# Mutating a minibinder against a DjlA N-terminal domain-containing protein

The target was a co-chaperone DjlA N-terminal domain-containing protein.

Target sequence: MSAERLLALLETPPAEPLPPDVRLWLRCGLERAVLNREPVAQALGLAGERGRADALAEVRFELRRRALLELGESLVPAGSIYAQTVAIAEARSGGRELTEHQGDLLELAARTAGIPADPRNLREILRACETPISNPVPDQRDAG

Starting binder: DKSLEEIFEEIADEIIKEMLDFVKELIGEMSEEYLEKIKKILEIELEEIWEKIKNKYRNYRRR

All structures and effects on binding below are computed predictions, not laboratory measurements.

## Round 1: E25L

E25L, in the binder's first helix, left predicted affinity essentially unchanged. Position 25 hydrogen-bonded to target R60 through its backbone, which leucine did just as glutamate had. The starting design remained the current lead.

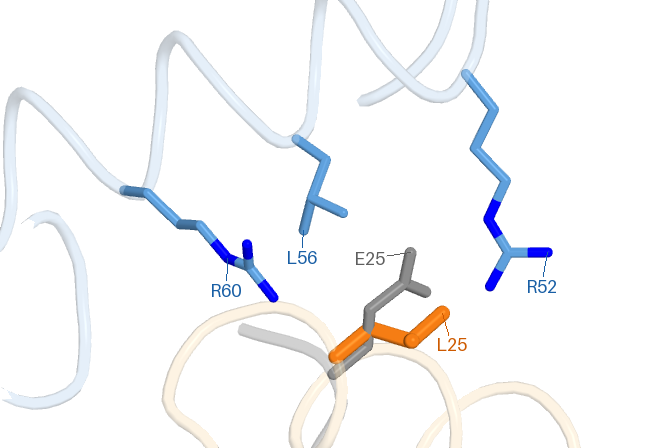
E25L near target R52, L56 and R60, with the old side chain gray, the new one orange and target residues blue. In every panel, a dashed line is a polar contact in that particular model; the text counts only contacts that most of the models share.

## Round 2: E45W

Predicted affinity fell sharply with E45W, in the second helix. The glutamate had formed salt bridges with target R23 and R27 and lain against L30. The mutant could not be placed reliably on the target, perhaps because the bulky indole did not fit among these residues.

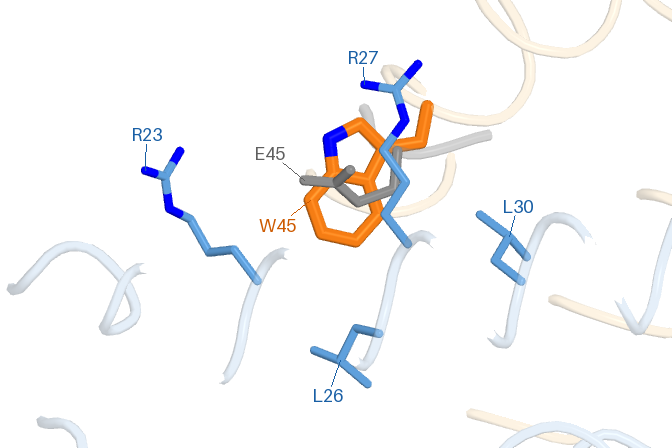
E45W with target R23, L26, R27 and L30.

## Round 3: I53M

I53M made no appreciable difference to predicted affinity. Isoleucine, in the second helix, had only grazed target V34 and L35, whereas the longer methionine settled against both. That closer contact brought no evident benefit, and the mutation was dropped.

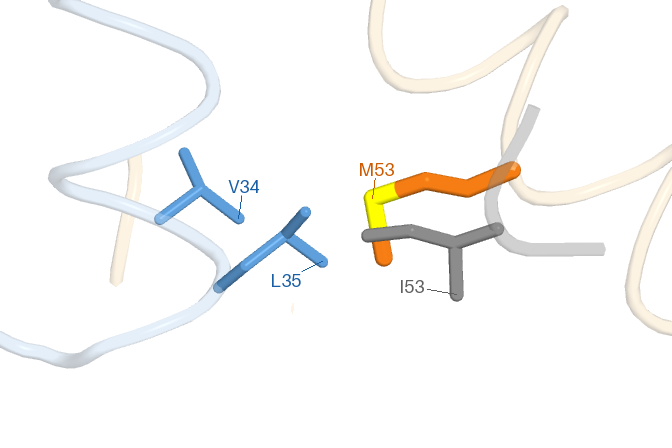
I53M beside target V34 and L35.

## Round 4: L42Y

With L42Y, predicted affinity was much lower. The second-helix leucine had nestled against target L26 and L30, and with tyrosine no dependable binding arrangement emerged. A large ring with a polar tip probably suited this aliphatic patch poorly.

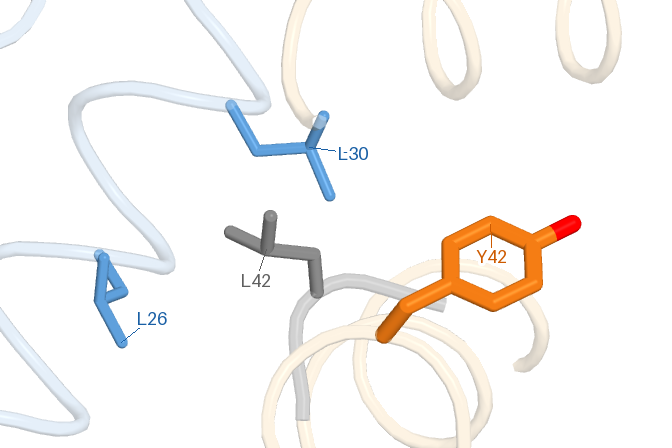
L42Y with target L26 and L30.

## Round 5: I38Y

I38Y raised predicted affinity and became the current lead. Isoleucine, in the second helix, had touched target L9. Tyrosine kept that contact, reached L10 and hydrogen-bonded to its backbone, a bond previously made by binder Y34, which now lay against target P14. Binder K37 lost its bond to the target L9 backbone, and binder F22 its contact with target A41. The ring's greater reach and its hydroxyl plausibly outweighed these losses.

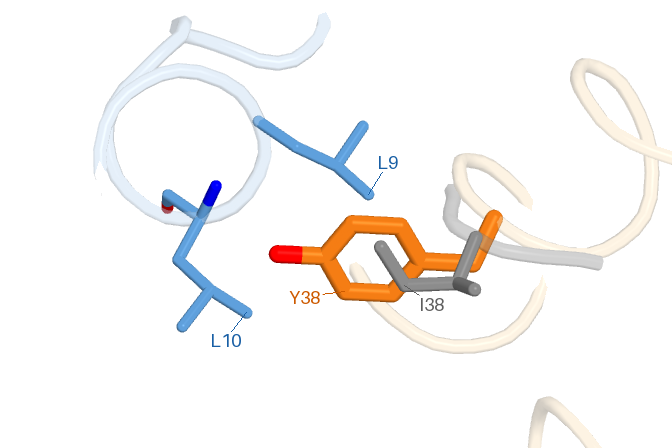
I38Y beside target L9 and L10.

## Round 6: E18H

Predicted affinity dropped steeply with E18H. This first-helix glutamate had rested against target V40 and hydrogen-bonded to its backbone. The histidine variant yielded no trustworthy complex, suggesting that an imidazole could not reproduce the carboxylate's bond.

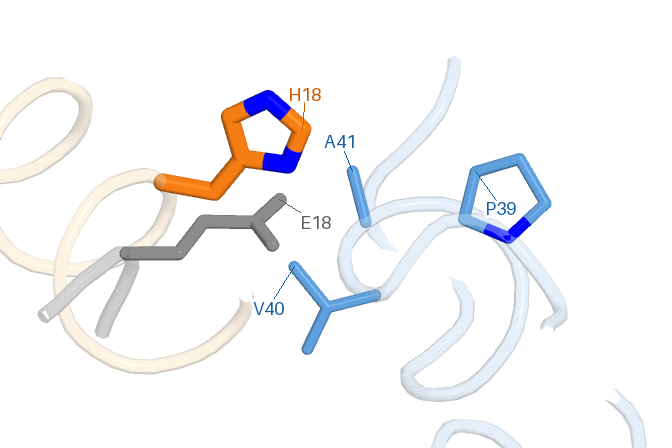
E18H with target P39, V40 and A41.

## Round 7: G28Q

G28Q, in the loop between the binder's helices, lowered predicted affinity. Glycine had only brushed target R111. Glutamine formed a backbone-to-backbone hydrogen bond with it, and binder E29 gained a salt bridge to the same arginine. These additions do not explain the decline; the loop may have needed the backbone angles that glycine readily adopts.

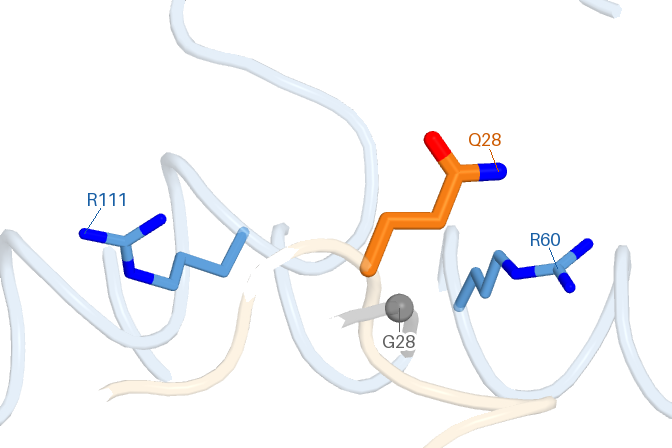
G28Q near target R60 and R111, with the old binder superimposed on the new pose.

## Round 8: E18K

E18K caused a large fall in predicted affinity. As with histidine, the model found no convincing placement for the binder. Glutamate can accept a hydrogen bond from a backbone NH, presumably its role at target V40, whereas lysine's positively charged tip can only donate.

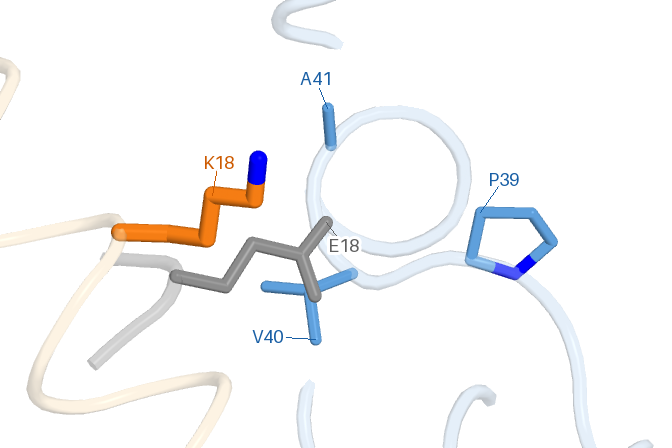
E18K with target P39, V40 and A41.

## Round 9: K37F

Predicted affinity rose with K37F, which joined I38Y in the current lead. The second-helix lysine had hydrogen-bonded to the backbone of target T12 and touched P13 and P14. Phenylalanine gave up the bond and lay along all of this loop segment. Aromatic faces pair well with proline rings, which likely accounted for the gain.

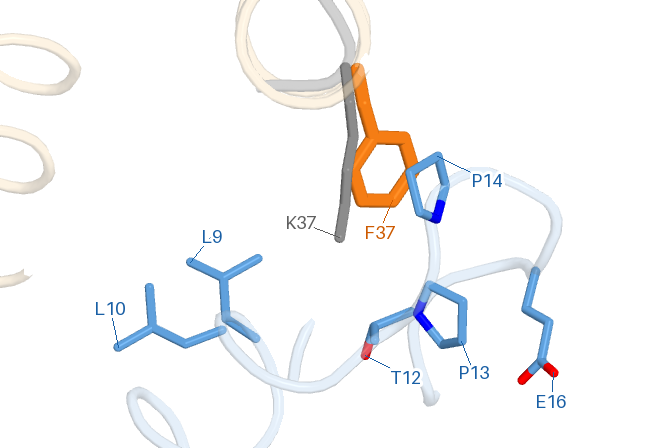
K37F beside target T12, P13 and P14.

## Round 10: E48I

E48I left predicted affinity about level and was not kept. Glutamate, in the second helix, had leaned on target R27 without forming a salt bridge, and isoleucine leaned on it too. The negative charge apparently contributed little.

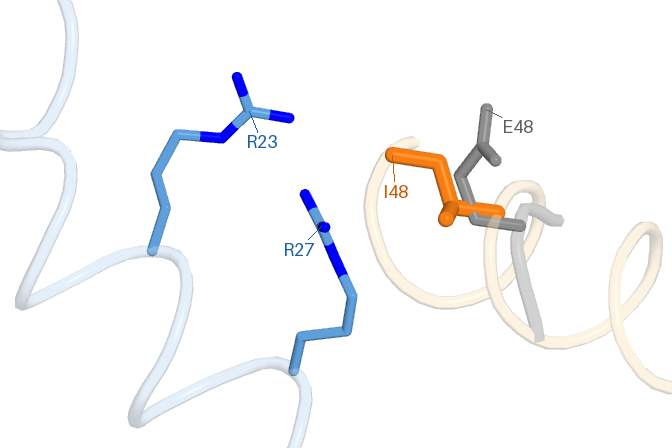
E48I near target R23 and R27.

## Round 11: R63Q

Predicted affinity held steady with R63Q. Neither side chain made a lasting contact with the target from this position at the binder's C-terminus, and the current lead stood.

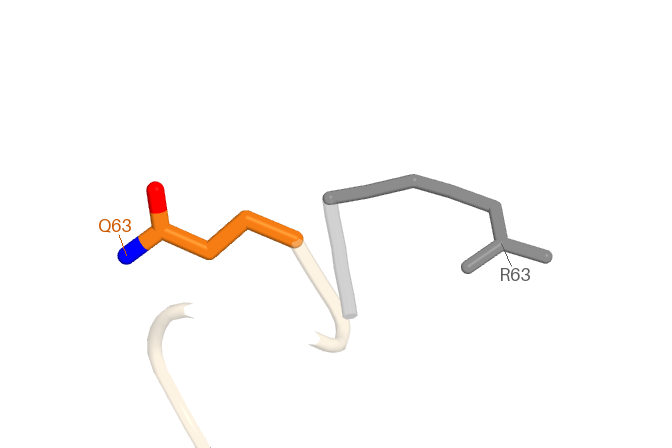
R63Q, with no target residue near enough to draw.

## Round 12: E45T

With E45T, predicted affinity was much the same, and glutamate was retained. Threonine stayed against target R27 and L30 but gave up the salt bridges to R23 and R27, while binder K52 came close to the like-charged R27. The bridges thus seemed dispensable, which pointed to bulk as the likelier problem with tryptophan in round 2.

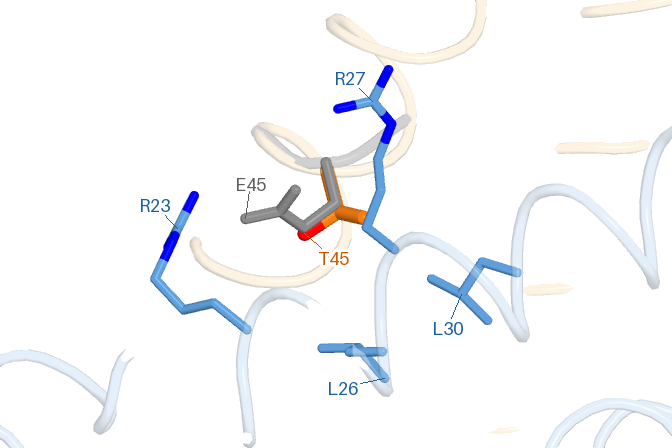
E45T with target R23, L26, R27 and L30.

## Round 13: E29P

Predicted affinity was higher with E29P, and the mutation entered the current lead. The loop glutamate had made no persistent target contact. Proline merely skimmed target R111, Q140 and R141, and binder L26 lost contact with target V59, so the contacts hardly explain the gain. Proline restricts the backbone and may have held the loop in a favorable shape.

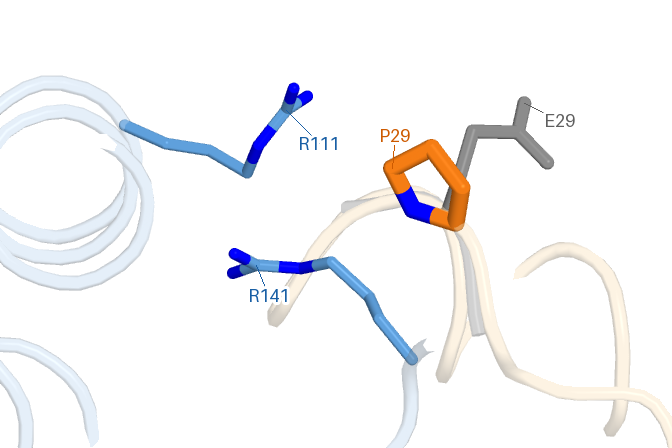
E29P near target R111 and R141.

## Round 14: L42V

L42V reduced predicted affinity. Where leucine had fitted against target L26 and L30, the shorter valine scarcely reached L30. Binder E45 picked up a contact with target L26, but binder L46 lost its own with target L30. Valine probably underfilled a site that tyrosine had overfilled.

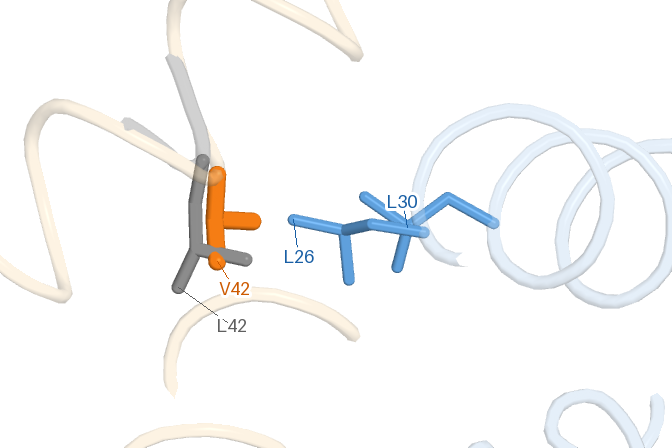
L42V with target L26 and L30.

## Round 15: I41V

I41V had no clear effect on predicted affinity and was not adopted. Valine preserved this second-helix position's contact with target L18, and binder E45 gained one with target L26. Unlike its neighbor at 42, position 41 tolerated a smaller side chain.

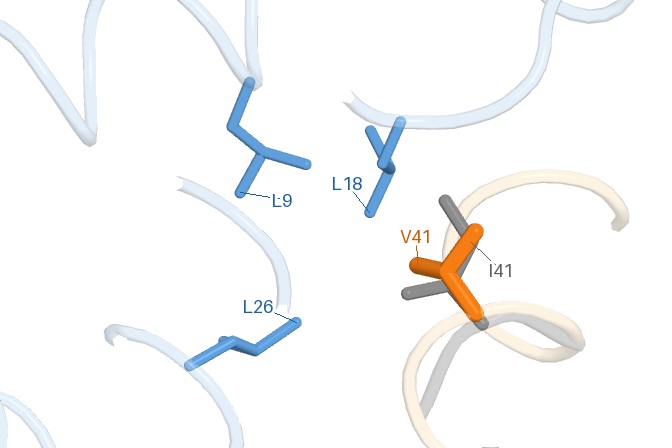
I41V among target L9, L18 and L26.

## Round 16: Y34E

Predicted affinity fell with Y34E, early in the second helix. In the current lead, tyrosine lay against target P14, D139 and Q140; glutamate kept only a faint touch on P14. Binder L26, I27 and F37 also lost contacts with target L63, L108 and P13, respectively. The ring seemed to brace this end of the interface, and a carboxylate near target D139 may also have been unfavorable.

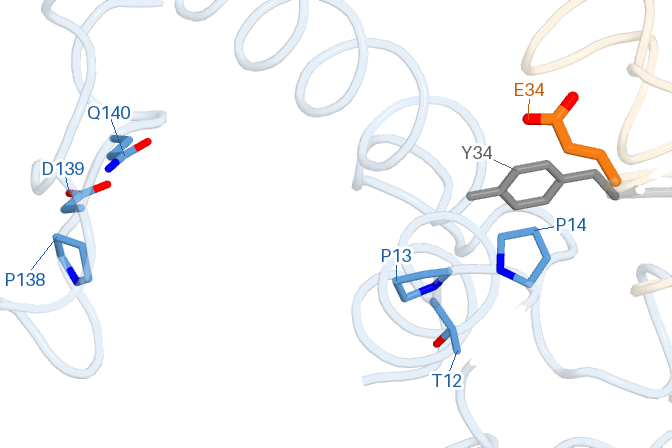
Y34E with target P14, D139 and Q140.

## Round 17: M19F

Predicted affinity barely moved with M19F. Phenylalanine maintained the first-helix methionine's contacts with target V40 and L44 and also reached L9. This hydrophobic site evidently accepted either side chain, and methionine stayed.

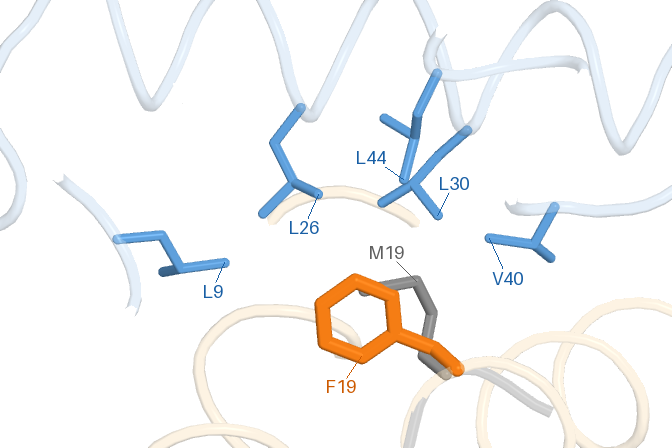
M19F among target L9, V40 and L44.

## Round 18: E48I

E48I, now made on a current lead containing P29, again left predicted affinity about the same. Isoleucine simply took over glutamate's contact with target R27, and was again set aside.

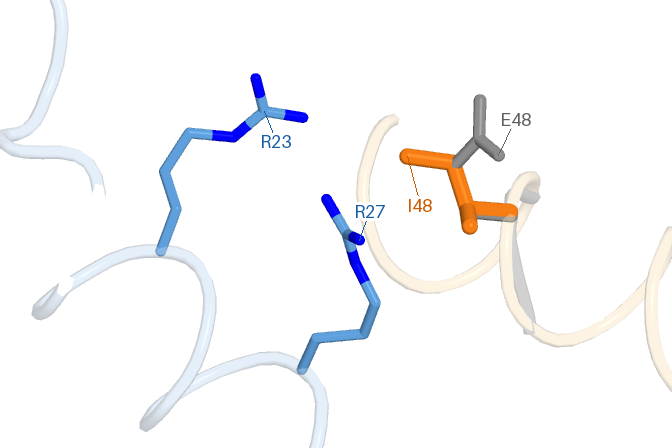
E48I beside target R23 and R27.

## Round 19: R58N

R58N was neutral for predicted affinity and was not carried forward. At this position, late in the second helix, neither arginine nor asparagine consistently touched the target.

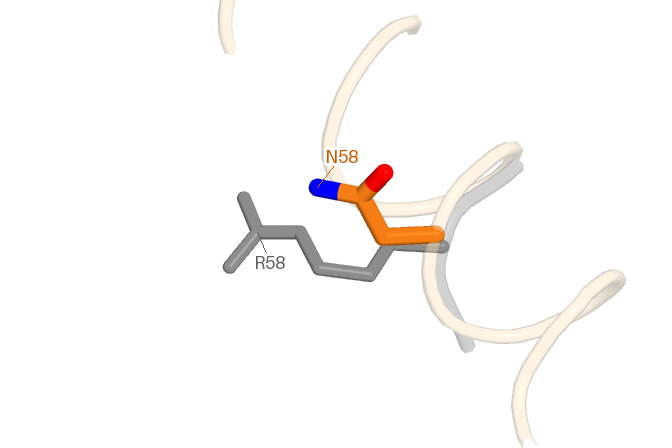
R58N, with no target residue within drawing range.

## The final design and what the target favors

The best design carried E29P/K37F/I38Y. Its predicted affinity was far higher than that of the starting binder, and its interface was modelled with confidence.

Final binder: DKSLEEIFEEIADEIIKEMLDFVKELIGPMSEEYLEFYKKILEIELEEIWEKIKNKYRNYRRR

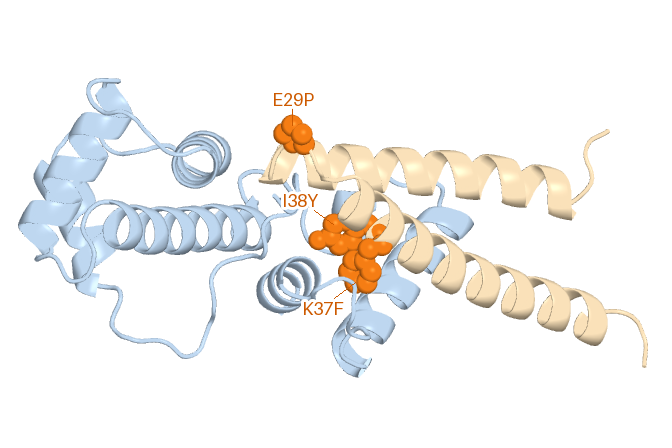
The final complex, with the target pale blue, the binder pale orange and the E29P/K37F/I38Y side chains as orange spheres.

The predictions favored a hydrophobic core shared between the binder's helices. From the first, F8, I11 and I15 covered target V34, M19 met target V40 and L44, and F22 met target L6, L46 and L56. From the second, L42, L46 and I49 gathered around target L30. Of these, only positions 19 and 42 were varied: 19 accepted methionine or phenylalanine, while 42 preferred leucine to both a larger and a smaller side chain.

Aromatic residues were favored early in the second helix. Y34 and F37 lay against the target loop bearing P14, and Y38 against target L9, its hydrogen bond going to target Q140 in the final model. The binder's connecting loop did best with glycine at 28 and proline at 29, while nearby S31 hydrogen-bonded to the backbone of target Q140.

Among the polar residues tested, E18 stood out, apparently as an acceptor for the target V40 backbone. By contrast, the charges at 25, 45, 48, 58 and 63 could each be removed with little predicted effect. The predictions argued against histidine or lysine at 18, glutamine at 28, glutamate at 34, tyrosine or valine at 42, and a side chain as bulky as tryptophan at 45.